Engineer: The target is a ferredoxin from unclassified Candidatus Margulisiibacteriota: MNPLDKIKKIQEDAKKRVSEEKLTFPIRIFVGNATCENAAGAESVYNELVKIKDEQKLDQLYIGQTGCSGRCDKEPIVQVFVENRIPTKYCEMTPEKIQKVITDHILNKKIIKEWTL

The starting nanobody, numbered sequentially along its chain, is: QVQLVESGGGSVQAGGSLRLSCVASGDTDSIYTMGWFRQAPGKEREGVAALITSSGRTYYADSVKGRFTVSLDNAKNTVYLQMNSLKPEDTALYYCAADDWPFLLGMNPDAIDYWGQGTQVTVSA

Computed backbone of the complex, before any changes:
């Protein structure tokens, strides 16, 4: 195996491992990692999600981060994936709002349409 | 519609075992999760164990981890709860639950679509 093929295999194995870990969770929530003026807001939303998951022992929930969406006027954006359904995107998220997303959307099956894009 | 019928409840001494069964009938293709809740007298109904029907992935309340096992027999549309090392605090009315949502434990019980009638489990000291 030449050096380029070895590097490609290492990269493919890492991508497969990450993808498989995410797929073991039927509900996955991603906070857009803002690089604009909203970076602190995105981090505070992410931290609140992790806190809620730990405190309420929501082992069935995957929490991750994504790159900046390019929609700084709508940031922080949070995407909620439920199985293979079209994801729900929530705009202008705050720690208080994400608490309500967990309560209403995740624990009561009620999308908060007022906050969606 | 989905109907859930539980069986297997009873009385047992502490340290004993019981196996609960729940047979699902009707529109079972709409079910993503099945599981078990329990309610002791004067307490709120709480989630015990859940299973994702497509993957077989299981989830447990901390109080029962290592003692209870949830499993599914797809051919019979039946979910089981094997309860080992039973304690007096496990005494409760046990309910089978099913839903089209892929998150069952921790849900508001009022948001869960399908419930069985309940089967009593009594664990004596």
């Amino acid at each position: 195996m030449n050096p380029l093929d070895k590097i490609k295999k290492i990269q493919e194995d890492a991508k497969k491992r990450v993808s498989e870990e995410k797929l073991t969770f039927p509900i996955r929530i991603f906070v857009g990692n803002a690089t604009c003026e909203n970076a602190a807001g995105a981090e505070s939303v992410y931290n609140e999600l992790v806190k809620i998951k730990d405190e309420q022992k929501l082992d069935q929930l995957y929490i991750g981060q994504t790159g900046c969406s390019g929609r700084c006027d709508k940031e922080p954006i949070v995407q909620v994936f439920v199985e293979n359904r079209i994801p729900t995107k929530y705009c202008e998220m705050t720690p208080e709002k994400i608490q309500k997303v967990i309560t209403d959307h995740i624990l009561n099956k009620k999308i908060i349409k007022e906050w969606t894009l | 519609q989905v109907q859930l019928v539980e069986s297997g409840g009873g009385s047992v001494q502490a340290g004993g075992s019981l196996r609960l069964s729940c047979v699902a009938s009707g529109d079972t293709d709409s079910i993503y999760t099945m599981g078990w809740f329990r309610q002791a007298p004067g307490k709120e109904r709480e989630g015990v164990a859940a299973l994702i029907t497509s993957s077989g992935r299981t989830y447990y309340a901390d109080s029962v981890k290592g003692r209870f096992t949830v499993s599914l027999d797809n051919a019979k549309n039946t979910v089981y709860l094997q309860m080992n090392s039973l304690k007096p605090e496990d005494t409760a009315l046990y309910y089978c639950a099913a839903d089209d949502w892929p998150f069952l434990l921790g849900m508001n019980p009022d948001a869960i679509d399908y419930w069985g009638q309940g089967t009593q489990v009594t664990v004596s000291a």

Analyst: Every structure and binding outcome here comes from prediction rather than measurement.

Engineer: Could D113E in CDR3 cost the binder some of its grip on the target?

Analyst: No, the predicted grip stays about as before. D113 forms a salt bridge with target K109, while the longer glutamate finds no steady partner. Binder D99 and D100 also pair with that lysine, which may cushion the loss. The starting design remains the parent.

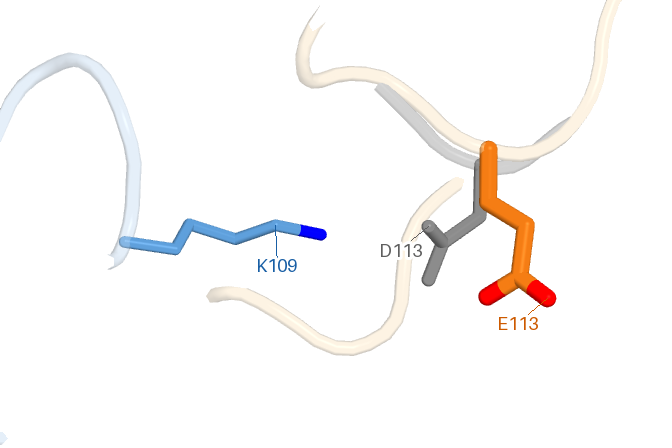
D113E beside target K109, with the old side chain gray, the new one orange and the target blue. Only one of the repeated predictions is pictured each time, with dashes for its possible hydrogen bonds; a bond that most other predictions lack is treated as absent in the text.

Engineer: What's the binding outcome of R57K, D100E and A111L together?

Analyst: A predicted reduction, so they are dropped. In the parent, R57 hydrogen-bonds to the backbone of target T24, D100 engages target R85 and K109, and A111 rests against target N108. Altered reach or bulk could disturb these fits, but the candidate cannot be placed reliably enough to tell.

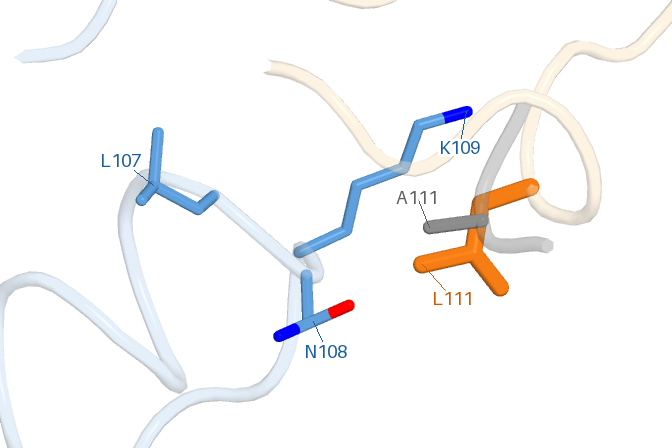
A111L with target L107, N108 and K109.

Engineer: Could you give me your best estimate of whether P102E with N108G strengthens, weakens or preserves binding?

Analyst: Weakens it greatly, by this estimate. Binder P102 nestles against target P26, I27, V82 and E83, while binder N108 hydrogen-bonds to target N108 and the L107 backbone. The new contacts are uncertain, but charge on a largely nonpolar patch and a floppier loop are both plausible costs.

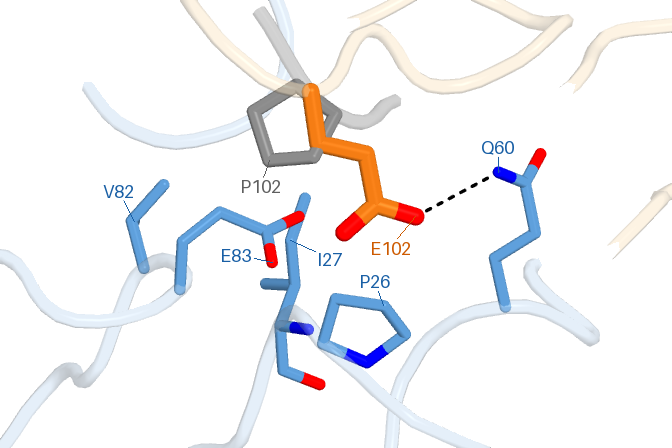
P102E among target P26, I27, Q60, V82 and E83.

Engineer: Does R57Q with D100L improve binding?

Analyst: No, it makes predicted binding worse, with no dependable pose. Leucine cannot keep D100's salt bridge to target K109, and glutamine may not reach target T24 as arginine does. Either mutation could be responsible, and neither is kept.

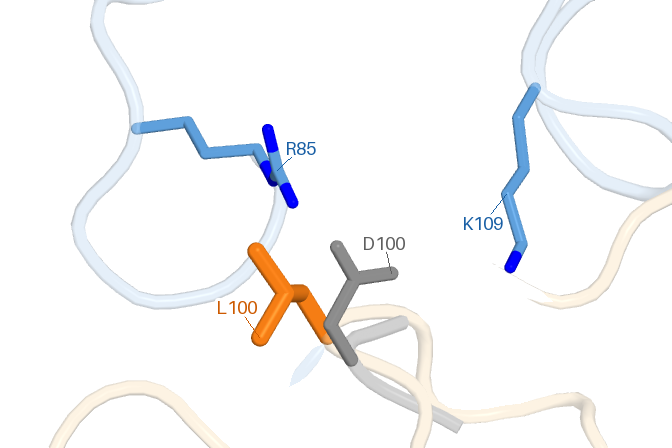
D100L near target R85 and K109.

Engineer: How would you describe the impact of P102E, G106P and N108G on binding?

Analyst: Strongly negative, most likely. Binder G106 only grazes target L107, and proline would restrict the backbone there. The binding geometry is unresolved, and the other two mutations already fare badly as a pair, so this says little about the proline itself.

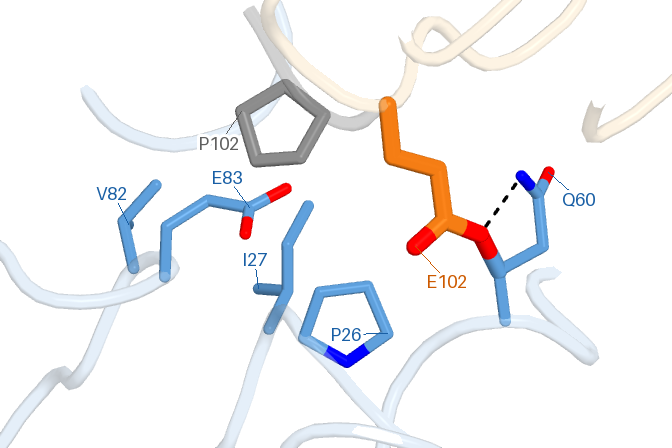
P102E with target P26, I27, Q60, V82 and E83.

Engineer: Could Y59F in CDR2 loosen the binder's grip?

Analyst: No, the modelled grip is much the same, and the parent stays. Tyrosine lies against target D59 and Q60, while phenylalanine keeps only Q60. Elsewhere, binder I52 meets target P26 and binder F103 meets target L61. The hydroxyl appears dispensable.

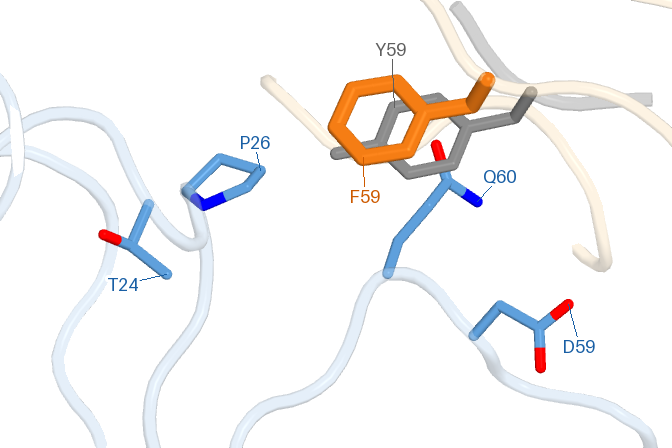
Y59F near target T24, P26, D59 and Q60.

Engineer: What's the binding outcome of W101E in CDR3?

Analyst: No meaningful shift is predicted, so it isn't adopted. Tryptophan covers target I27, V82, R85, H105 and K109 and hydrogen-bonds to the I106 backbone. Glutamate retains only target R85, now through a salt bridge. That pairing, with binder L104 taking over from F103 on target I27, may offset the lost packing.

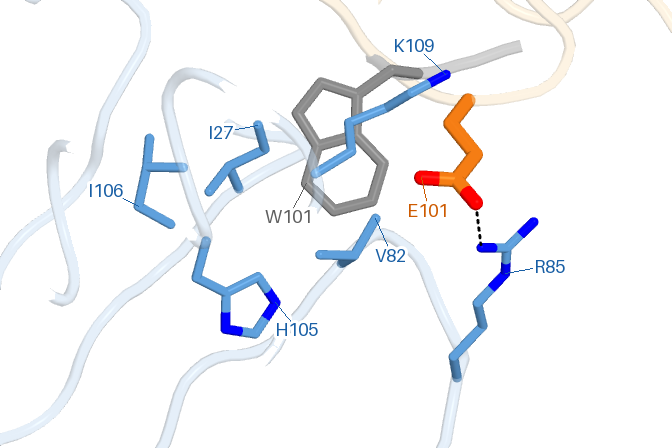
W101E among target I27, V82, R85, H105, I106 and K109.

Engineer: By your best estimate, does W101Y strengthen, weaken or preserve binding?

Analyst: Strengthens, by this estimate, and this candidate becomes the parent. Tyrosine keeps contact with target I27 and K109 and hydrogen-bonds to the backbone of target H105 instead of I106. Binder R57 also gains target F25. The smaller ring may fit more comfortably while still offering a hydrogen-bond donor.

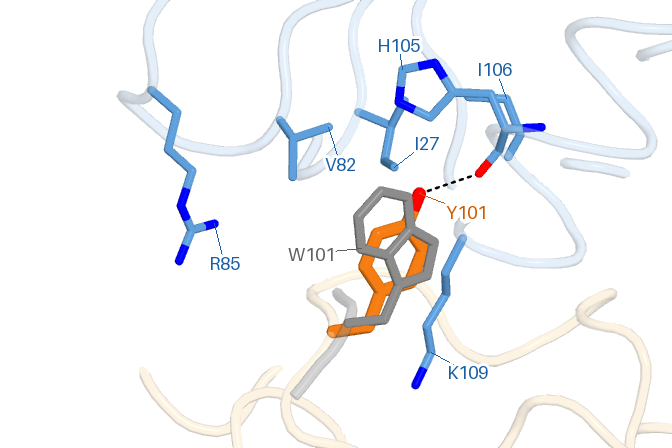
W101Y among target I27, V82, R85, H105, I106 and K109.

Engineer: Does Y59R with Y101M improve on that parent?

Analyst: No, expected binding is far worse. The binder loses one ring against target D59 and Q60 and another against target I27 and K109, along with the hydroxyl at 101. Without a trustworthy pose, I can't say what the replacements touch or which matters more.

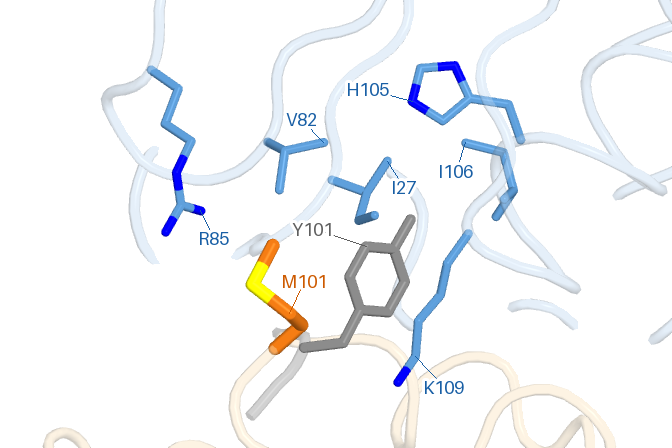
Y101M laid onto the parent's pose, with target I27, V82, R85, H105, I106 and K109.

Engineer: How would you describe the impact of Y101R with L105I?

Analyst: Severely negative, most likely. Arginine would bring positive charge near target R85 and K109. Binder L105 hydrogen-bonds through its backbone to target Q60, and beta-branched isoleucine might distort that stretch. Both are inferences, since the candidate's placement is uncertain.

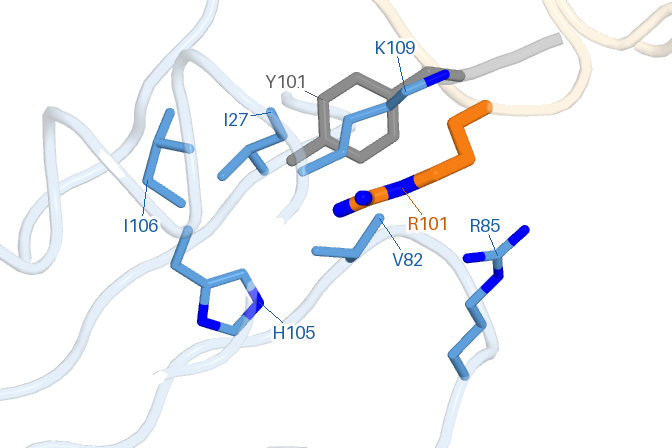
Y101R with target I27, V82, R85, H105, I106 and K109.

Engineer: Could Y32F in CDR1, together with P102R, cost the binder some grip?

Analyst: Yes, the predicted grip loosens sharply, and no clear pose emerges. In the parent, Y32 touches target E83, and P102 fits against target P26, V82 and E83. Every candidate replacing this proline fares badly, suggesting its compact ring matters, though none changes it alone.

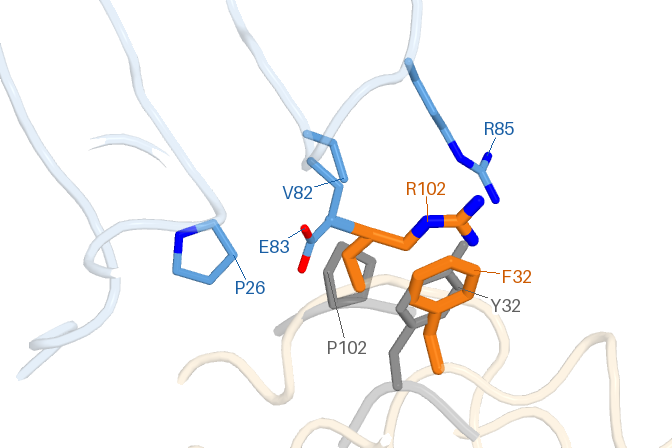
P102R and Y32F near target P26, V82, E83 and R85.

Engineer: What's the binding outcome of F103Y with N108R?

Analyst: A large predicted reduction. The ring at 103 keeps target I27 and Q60 but trades target L58 and I106 for L107. Arginine still touches target N108, yet the hydrogen bonds to that residue and to the target L107 backbone disappear. Those lost bonds, or a hydroxyl in greasy surroundings, could explain the drop.

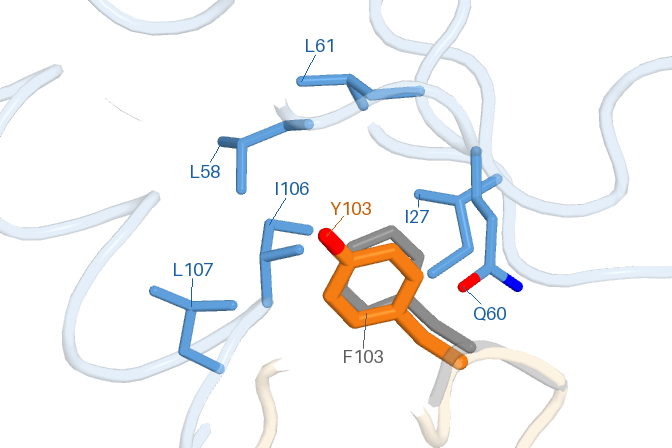
F103Y among target I27, L58, Q60, L61, I106 and L107.

Engineer: Would you estimate that G106Q strengthens, weakens or preserves binding?

Analyst: Preserves it, by this estimate, so the parent is unchanged. Glycine merely brushes target L58 and L107, whereas glutamine leans on L58 and hydrogen-bonds to the target K57 backbone. However, binder Y101 loses its bond to target H105, and binder F103 leaves target I27. Gains and losses may cancel.

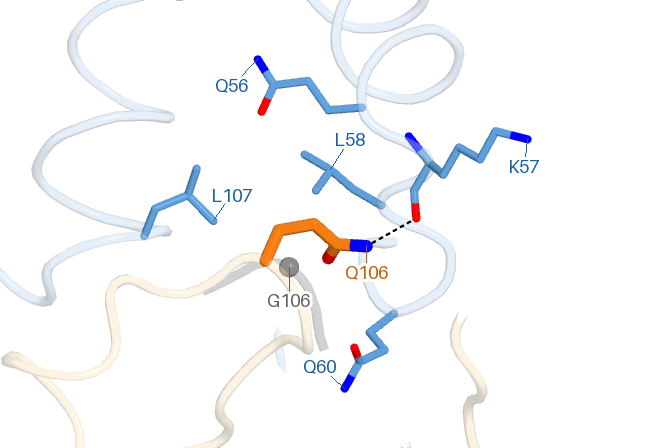
G106Q near target Q56, K57, L58, Q60 and L107.

Engineer: Does Y101K improve binding?

Analyst: No, it makes computed binding worse, and tyrosine stays. Lysine gives up the contacts with target I27, H105 and K109 and lies against the positively charged target R85. Repulsion is a reasonable explanation, consistent with glutamate being tolerated in place of the original tryptophan.

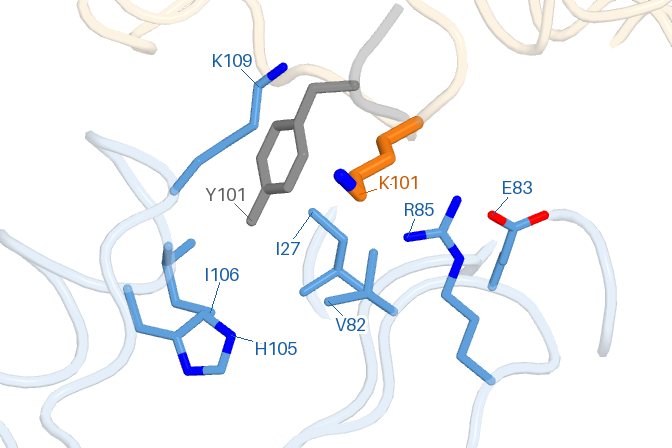
Y101K among target I27, V82, E83, R85, H105, I106 and K109.

Engineer: How would you describe the impact of S54R, G106Q and M107I?

Analyst: Positive, most likely, and all three carry forward. Q106 again engages target K57 and L58, while isoleucine keeps methionine's contact with target K109 and adds target L107. CDR2 position 54 has no stable contact before or after. The gain comes despite lost salt bridges to target K57 and D59. Since G106Q alone is neutral, the benefit seems to need at least one of its companions.

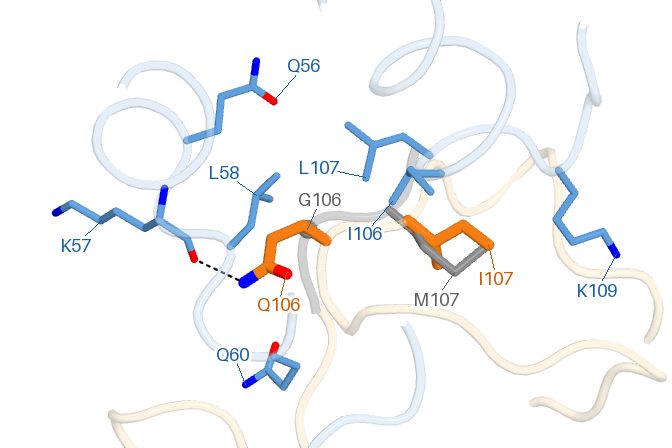
G106Q and M107I with target Q56, K57, L58, Q60, I106, L107 and K109.

Engineer: Could Y32V with L104G cost this parent some of its grip?

Analyst: No, the predicted grip tightens, and both are kept. Valine touches target E83 as tyrosine does. L104 contacts target I27, L58, Q60 and I106, whereas glycine only skims Q60, and binder I107 loses its packing too. In exchange, binder I52 meets target P26, binder Y59 regains target D59, and binder D62 again pairs with target K57. Less bulk may let the binder settle differently, but the contacts don't fully explain the gain or separate the mutations.

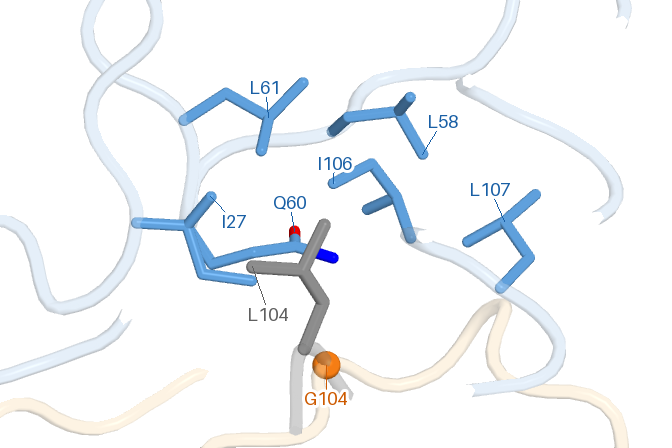
L104G near target I27, L58, Q60, L61, I106 and L107.

Engineer: Which design is best overall?

Analyst: The one carrying Y32V, S54R, W101Y, L104G, G106Q and M107I. Its predicted binding is far better than the starting design's, and its interface is modelled with confidence: QVQLVESGGGSVQAGGSLRLSCVASGDTDSIVTMGWFRQAPGKEREGVAALITRSGRTYYADSVKGRFTVSLDNAKNTVYLQMNSLKPEDTALYYCAADDYPFGLQINPDAIDYWGQGTQVTVSA

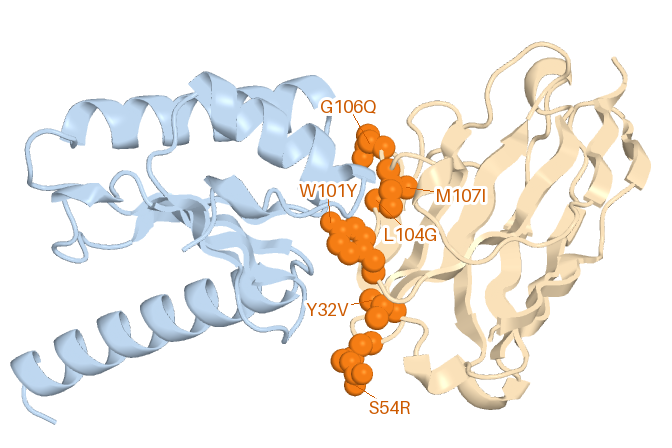
The whole final complex, with the target pale blue, the binder pale orange and side chains that differ from the start as orange spheres.

Engineer: What does this target want from a binder?

Analyst: The predictions favor a CDR3 that covers the nonpolar patch at target P26, I27 and V82, with tyrosine at binder 101 adding a hydrogen bond to the target backbone and, probably, a compact proline at 102. They favor asparagine at binder 108 for bonding to target L107 and N108. Around target K109, the best design keeps a small A111 and acidic D99 and D113, although the bridge from 113 seems expendable.

At the edges, binder R57 bonds to target T24, D100 to target R85, and D62 and Q106 to target K57. An aromatic ring at binder 59 suits target Q60, and smaller residues at binder 32 and 104 are favored as a pair.

The predictions argue against positive charge at binder 101, beside target R85. More tentatively, because these mutations come only in combinations, they discourage replacing binder R57, D100, P102 or N108, or adding a hydroxyl to F103.